# Study Guide: Reading a Binder Interface on a MarR-Type Protein

The target is an HTH marR-type domain-containing protein, from a family known for DNA-binding transcription regulators.

Target sequence: MTEDELFARRPLGMRMAMVVRQWRAIIDSAITDTGLTQSSWTVLMQLHQLGDNVSVSELAEVQGIELPPLMRTLSLLEKQGYLVRSTSPYDKRIRLLTLTAEGRAILEKLSCVIETYQERVTQTIPEADLATFSATLNQIACRLRNIREEDNKI

The binder is a minibinder of 86 residues.

Starting design: DEDDEEFDRIMEEGLELIREFRRLRREGRLEEALEELREAFAELFRRIRERFDEPDLEAFEDYLNYYLGPDEPELFDLIEEARDAQ

Here is the predicted structure of the unmutated complex.
Amino acid sequence: MTEDELFARRPLGMRMAMVVRQWRAIIDSAITDTGLTQSSWTVLMQLHQLGDNVSVSELAEVQGIELPPLMRTLSLLEKQGYLVRSTSPYDKRIRLLTLTAEGRAILEKLSCVIETYQERVTQTIPEADLATFSATLNQIACRLRNIREEDNKI
Amino acid sequence: DEDDEEFDRIMEEGLELIREFRRLRREGRLEEALEELREAFAELFRRIRERFDEPDLEAFEDYLNYYLGPDEPELFDLIEEARDAQ
């Protein structure tokens, strides 16, 4: 039985986890000279999309990831000069995050590398199949978010 | 990585202290919580300072503050005091 045949027999959730792990390994290797990871790029991308003065709570909610690894990533990005922290003028418990000019520049550099690999991964897949996959992925993401909210766990 | 593991351990210990503070407060033992847990929090900040950088210390403080509610000013003040302790 081939590796492809074995993979196709695995449960959906297991296959998704395996694909994400392989993707992260490839990207981390490709950008290792920056001292950053695919997870770092994700945080930079979200901060860019959310704009200036993003709270840690907002970022954690949008990312849907566990807080300890997020805090480590934020510390790394601050050490390298890619973001700054400030205290909310309305609540001193709230820390606000803003990308620096250097943070925006490294985000562009990482995004260029990542886009290259995204093209390599999908170049043999018909556009119609990619569109269907994208729509299905969005539906799965929406369903996962709803289940999380139904279970009353944040 | 051993540094990531230690940082995670310190963060988990911080949550345990928050839970202990809340338990003592529910039992009507707020003064005991303030007196007994100040040094425990301060030790966590010292472990961060001994092995990590100022951004890591800020990340740890932000992590603890994430779990605080608006009705917990005594806990916020305790953590802030613990950070400033020598």

Structures and outcomes here are all computed, not measured: each verdict on binding comes from how well a structure prediction model rates the interface.

In the starting model, three parts of the binder meet the target. On helix 1, Asp4, Phe7 and Asp8 gather around the target's Arg72, while Met11 touches its Pro68. Helix 3 lies at the centre: Tyr63, Tyr66 and Tyr67 cover a greasy patch around the target's Leu67, Ala59 touches its Met71, Asp56 bonds to its Ser75 and Lys79, and Asp62 pairs with its Arg85 and Arg95. Finally, Gly69, Pro70 and the helix 4 residue Phe76 meet the target's Arg93. Each round below changes the best design so far.

## Round 1

Problem: Tyr63, on helix 3, rests against the target's Leu67, Pro68 and Met71. Would Tyr63Val hurt how this binder sticks to the target?

Solution: Yes, it's predicted to hurt, and badly. The model no longer finds a placement it trusts, so there are no new contacts to read. Valine is greasy but much smaller and not aromatic, so it probably covers too little of this patch. The starting design stays the best so far.

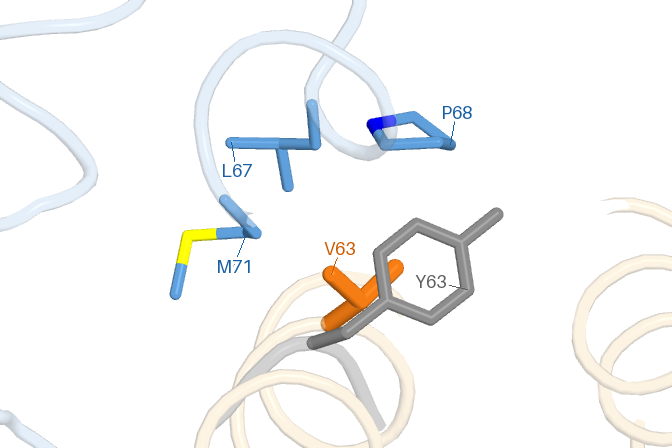
Tyr63Val in close-up, with the old side chain gray, the new one orange and the target's Leu67, Pro68 and Met71 blue. Throughout, dashed lines are the polar contacts of just the one model drawn; the text goes by what most predictions agree on, which may be fewer bonds.

## Round 2

Problem: Ala59, on helix 3, touches the target's Met71. I'm deciding whether to order the Ala59Ser variant. Does it bind the target better or worse than the best design so far?

Solution: Worse; predicted binding drops sharply. The model can't settle on a pose. Serine is only slightly larger than alanine, though polar, and the contacts don't explain so large a fall. The starting design is kept.

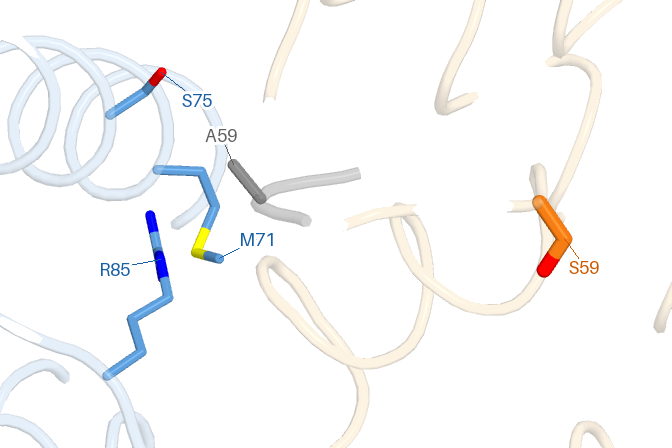
Ala59Ser laid onto the earlier design's pose, near the target's Met71, Ser75 and Arg85.

## Round 3

Problem: Gly69, in a loop, bonds through its backbone to the target's Arg93. Phe76, on helix 4, lies against the target's Lys92 and Arg93. Is predicted binding lower or higher after Gly69Gln + Phe76Trp?

Solution: Higher. Gln69 loses the backbone bond and holds no steady contact, while Trp76 keeps Arg93 but not Lys92. Elsewhere, the binder's Met11 reaches the target's Met71, Glu58 meets Arg85, and Glu61 forms a salt bridge with Arg95. Tryptophan's broad aromatic face may suit Arg93, but the two replacements aren't separated. Both are carried forward.

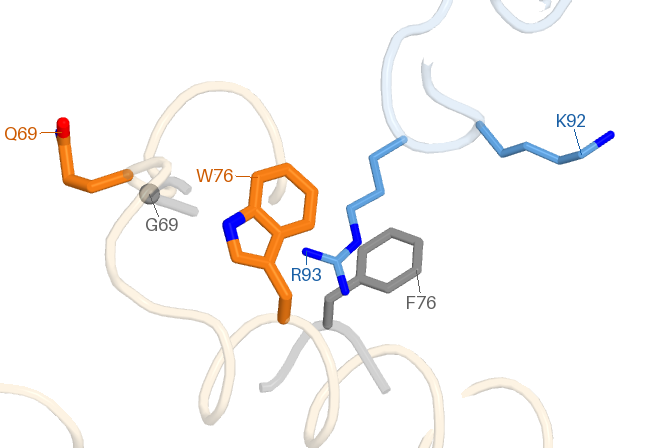
Gly69Gln and Phe76Trp beside the target's Lys92 and Arg93.

## Round 4

Problem: Met11, on helix 1, touches the target's Pro68 and Met71. Asp56, on helix 3, bonds to the target's Ser75 through both backbone and side chain, and forms a salt bridge with its Lys79. Rate Met11Glu + Asp56Ser: helps, hurts, or neutral?

Solution: Hurts, by a wide margin in the prediction. No reliable pose emerges. The pair puts a charge where a greasy side chain sat and removes the charge facing Lys79; either could be to blame. Neither replacement is kept.

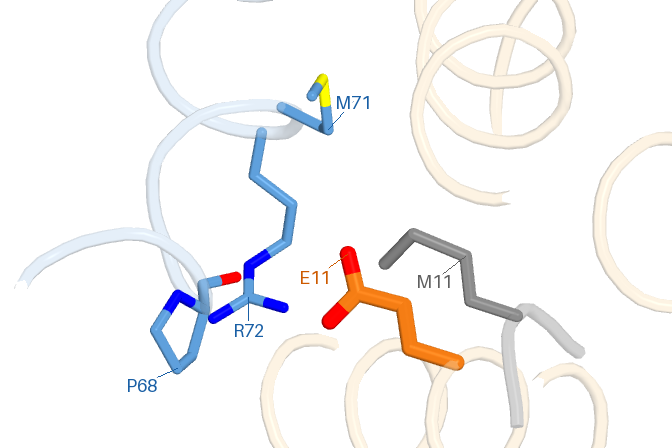
Met11Glu near the target's Pro68, Met71 and Arg72.

## Round 5

Problem: Asp1, in the loop at the start of the chain, has no steady contact with the target. Phe7, on helix 1, lies against the target's Arg72. Does Asp1Ser + Phe7Leu help or hurt?

Solution: It's predicted to help. Ser1 still touches nothing steadily, and Leu7 still covers Arg72. The binder's Asp62 also gains contact with the target's Met71. Leucine is smaller than phenylalanine but still greasy, which seems to be enough here, though the pair was tested only together. Both replacements join the best design so far.

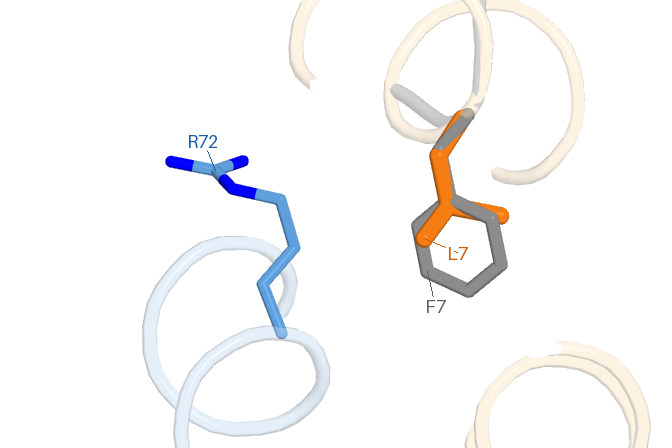
Phe7Leu beside the target's Arg72.

## Round 6

Problem: Asp53, in the loop before helix 3, touches the target's Lys79 and now forms a salt bridge with it. Tyr66, on helix 3, covers the target's Ser57 and Leu67. Would Asp53Asn + Tyr66Phe hurt how this binder sticks to the target?

Solution: Yes, a large loss is predicted. Asn53 still touches Lys79 but has no charge to pair with it. Phe66 keeps its neighbors and adds the target's Ala60, so greasy contact isn't what is missing. Lost polarity, at one position or both, is the likelier cause. The best design so far is unchanged.

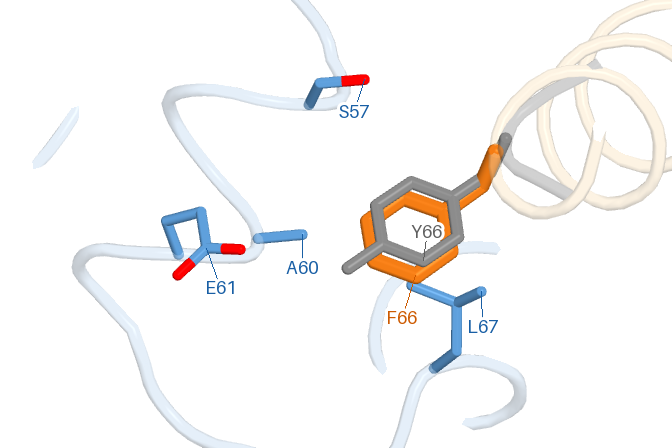
Tyr66Phe among the target's Ser57, Ala60, Glu61 and Leu67.

## Round 7

Problem: Asp56 still holds the target's Ser75 with two hydrogen bonds and Lys79 with a salt bridge. I'm deciding whether to order the Asp56Leu variant. Better or worse than the best design so far?

Solution: Worse; binding is expected to drop steeply. The model offers no dependable pose. Leucine is close to aspartate in size but has neither charge nor polarity, so it can't replace the side chain's bonds to Ser75 and Lys79. This replacement stands alone, so the loss belongs to position 56. Asp56 stays.

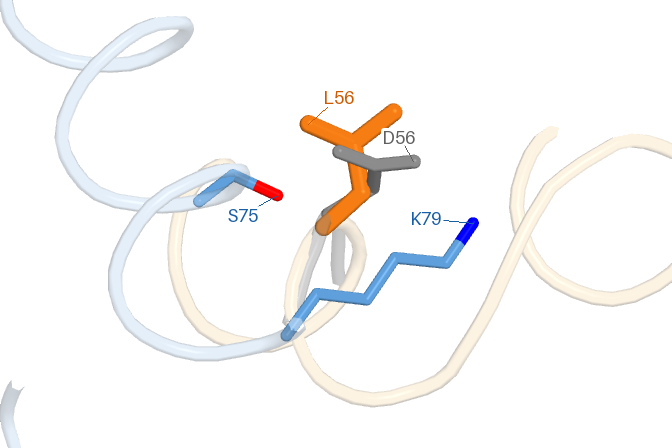
Asp56Leu near the target's Ser75 and Lys79.

## Round 8

Problem: Glu58, on helix 3, touches the target's Arg85 and Arg95 and forms a salt bridge with Arg85, despite sitting near the like-charged Glu78. Its neighbor Ala59 touches the target's Met71. Is predicted binding lower or higher after Glu58Asp + Ala59Tyr?

Solution: Lower, and by a lot. The pose is lost. Aspartate keeps the charge on a shorter side chain, while tyrosine is far bulkier than alanine. Crowding at 59 is a plausible cause, but this pair can't prove it. Neither is carried forward.

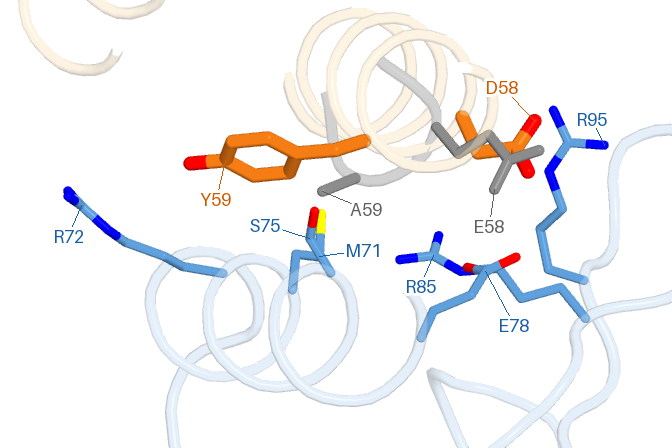
Glu58Asp and Ala59Tyr, with target residues including Met71, Glu78, Arg85 and Arg95.

## Round 9

Problem: Ala59 touches the target's Met71. Asp62, one helix turn on, touches the target's Val56, Met71 and Arg95 and forms salt bridges with Arg85 and Arg95. Rate Ala59Arg + Asp62Asn: helps, hurts, or neutral?

Solution: Hurts; the predicted loss is large. Again there is no trustworthy pose. The pair adds a positive charge and removes a negative one close to two target arginines, which probably works against attraction. The shares of blame stay unknown, and the best design so far stands.

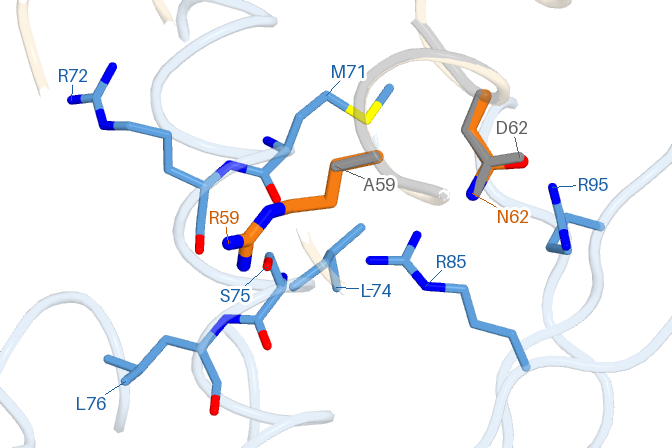
Ala59Arg and Asp62Asn laid onto the earlier design's pose, with target residues including Met71, Arg85 and Arg95.

## Round 10

Problem: Ala59Ser returns, now in a binder that carries Ser1, Leu7, Gln69 and Trp76. Ala59 still touches the target's Met71. Does the replacement help or hurt?

Solution: This time it's predicted to help. Ser59 keeps Met71, bonds to that residue's backbone, and adds a hydrogen bond to the target's Arg85. The binder's Pro55 gains a backbone bond to Arg85, while Glu58 touches Arg85 less. A small polar side chain seems to fit here, but why the same replacement failed in Round 2 isn't explained by the contacts. Ser59 is carried forward.

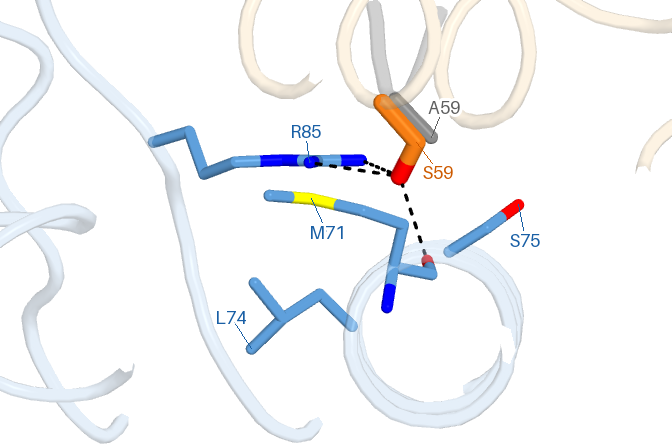
Ala59Ser near the target's Met71, Leu74, Ser75 and Arg85.

## Round 11

Problem: Asp8, on helix 1, touches the target's Arg72 and forms a salt bridge with it. Trp76 covers the target's Arg93. Would Asp8Gly + Trp76Asp hurt how this binder sticks to the target?

Solution: Yes, severely, according to the prediction. Gly8 has no steady contact. Asp76 gains a salt bridge with Arg93, and the binder's Asn65 touches Arg93 too, yet the design still falls. The new charge pair apparently doesn't make up for the lost charge at 8 and the lost aromatic surface at 76. Both originals remain.

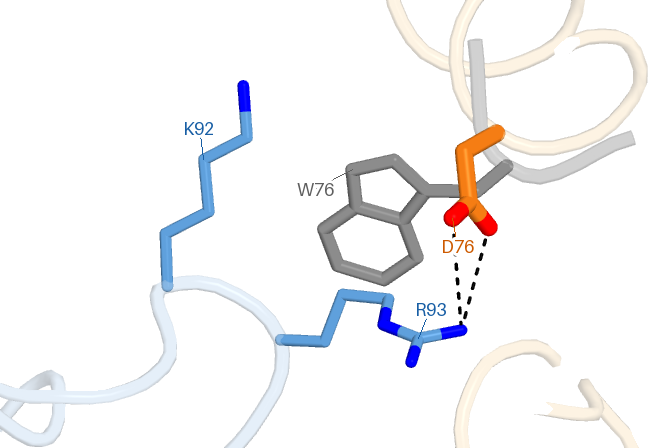
Trp76Asp beside the target's Lys92 and Arg93.

## Round 12

Problem: Ser59 bonds to the backbone of the target's Met71 and to Arg85, and touches Met71. I'm deciding whether to order the Ser59Tyr variant. Better or worse than the best design so far?

Solution: Worse; the model expects a large drop and gives no firm pose. Tyrosine can also form hydrogen bonds, so its bulk is the likelier problem. Ser59 stays.

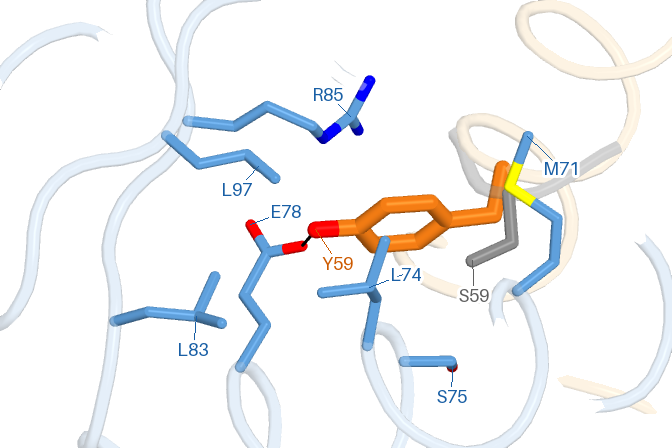
Ser59Tyr, with target residues including Met71, Ser75, Glu78 and Arg85.

## Round 13

Problem: Asp8 forms its salt bridge with the target's Arg72. Glu58 forms one with Arg85 and touches Arg95, with the target's Glu78 nearby. Is predicted binding lower or higher after Asp8Lys + Glu58Ala?

Solution: Lower, a plain loss rather than a collapse. Lys8 makes only slight contact with the target's Pro68, and Ala58 still touches Arg85. Both replacements give up a negative charge that faced an arginine, a likely shared cause. Neither is kept.

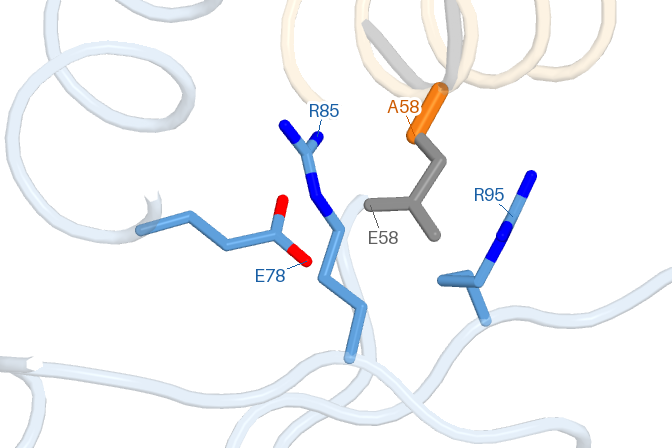
Glu58Ala near the target's Glu78, Arg85 and Arg95.

## Round 14

Problem: Glu61, on helix 3, forms a salt bridge with the target's Arg95. Asp62 pairs with Arg85 and Arg95 and touches Val56 and Met71. Rate Glu61Arg + Asp62Leu: helps, hurts, or neutral?

Solution: Hurts, with a large predicted loss. Arg61 now sits near the like-charged Arg95, and Leu62 touches both arginines without pairing with either. The binder's Glu58 shifts its salt bridge from Arg85 to Arg95. Lost attraction probably explains the fall, though not which replacement matters more. The best design so far holds.

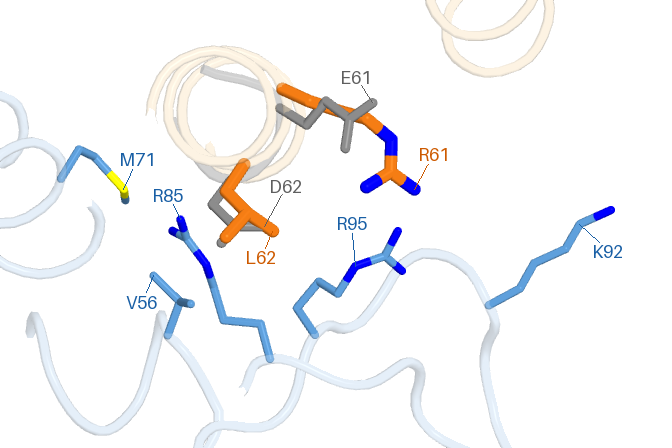
Glu61Arg and Asp62Leu, with target residues including Val56, Met71, Arg85 and Arg95.

## Round 15

Problem: Glu58 is tested alone, with its salt bridge to the target's Arg85 and its contact with Arg95. Does Glu58Gly help or hurt?

Solution: It hurts, and the predicted damage is large. Gly58 makes only faint contact with the two arginines, and the binder's Asp62 loses the target's Met71. Glycine has no side chain to carry a charge, and it also tends to loosen helices. Glu58 stays.

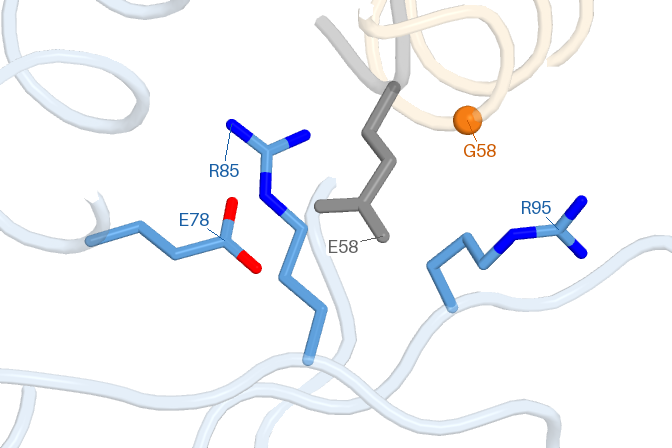
Glu58Gly near the target's Glu78, Arg85 and Arg95.

## Round 16

Problem: Met11 touches the target's Pro68 and Met71, and Trp76 covers Arg93. Would Met11Asp + Trp76His hurt how this binder sticks to the target?

Solution: Yes, a large loss is predicted. Asp11 forms a salt bridge with the target's Arg72, but the binder's Asp4 loses its own, and the greasy contacts of Met11 are gone. His76 still touches Arg93 with a smaller ring. Trading greasy contact for charge at 11 likely costs more than it gains, though the pair isn't separated. Neither is carried forward.

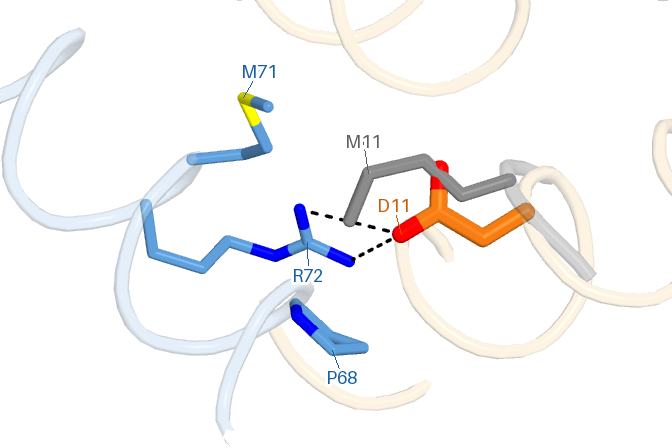
Met11Asp near the target's Pro68, Met71 and Arg72.

## The final design

The overall best is the design from Round 10, carrying Asp1Ser, Phe7Leu, Ala59Ser, Gly69Gln and Phe76Trp. It is predicted to bind far better than the starting design, with a confident modelled interface.

Final design: SEDDEELDRIMEEGLELIREFRRLRREGRLEEALEELREAFAELFRRIRERFDEPDLESFEDYLNYYLQPDEPELWDLIEEARDAQ

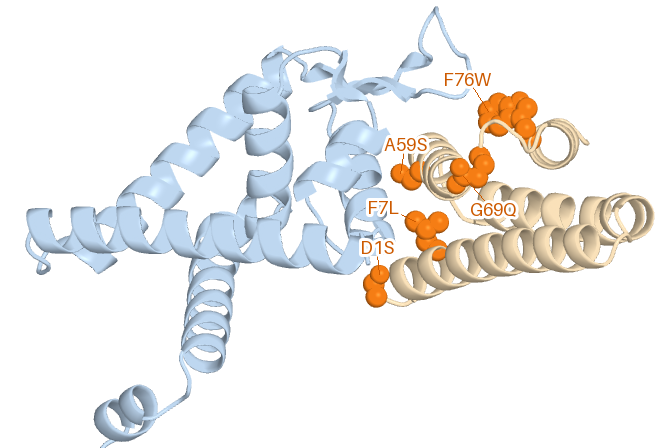
The whole final complex, with the target pale blue, the binder pale orange, and the side chains that differ from the start shown as orange spheres.

## What this target wants from a binder

The predictions favor a greasy, aromatic centre ringed by negative charge. Tyr63 should stay large and aromatic over the target's Leu67, Pro68 and Met71; valine alone fails there. Tyr66 probably needs its hydroxyl, and Met11 its greasy side chain, but both were tested only in pairs.

The target's Arg72, Lys79, Arg85 and Arg95 call for acids. The evidence is clearest for Asp56 and Glu58, where single replacements bring large predicted losses. Asp8, Glu61 and Asp62 fit the same pattern, though only in pairs.

Position 59 wants a small side chain. Serine is favored in the final setting, yet it failed in the starting one, so the surroundings matter. Tyrosine is too much there. At 76, a broad aromatic facing the target's Arg93 looks best, again from paired evidence, and a greasy residue at 7 appears sufficient against Arg72.

What to avoid is neutral or positive side chains facing the target's arginines and lysine, bulk at 59, and charge in place of Met11. A new salt bridge is no guarantee either: Rounds 11 and 16 each gain one and still lose.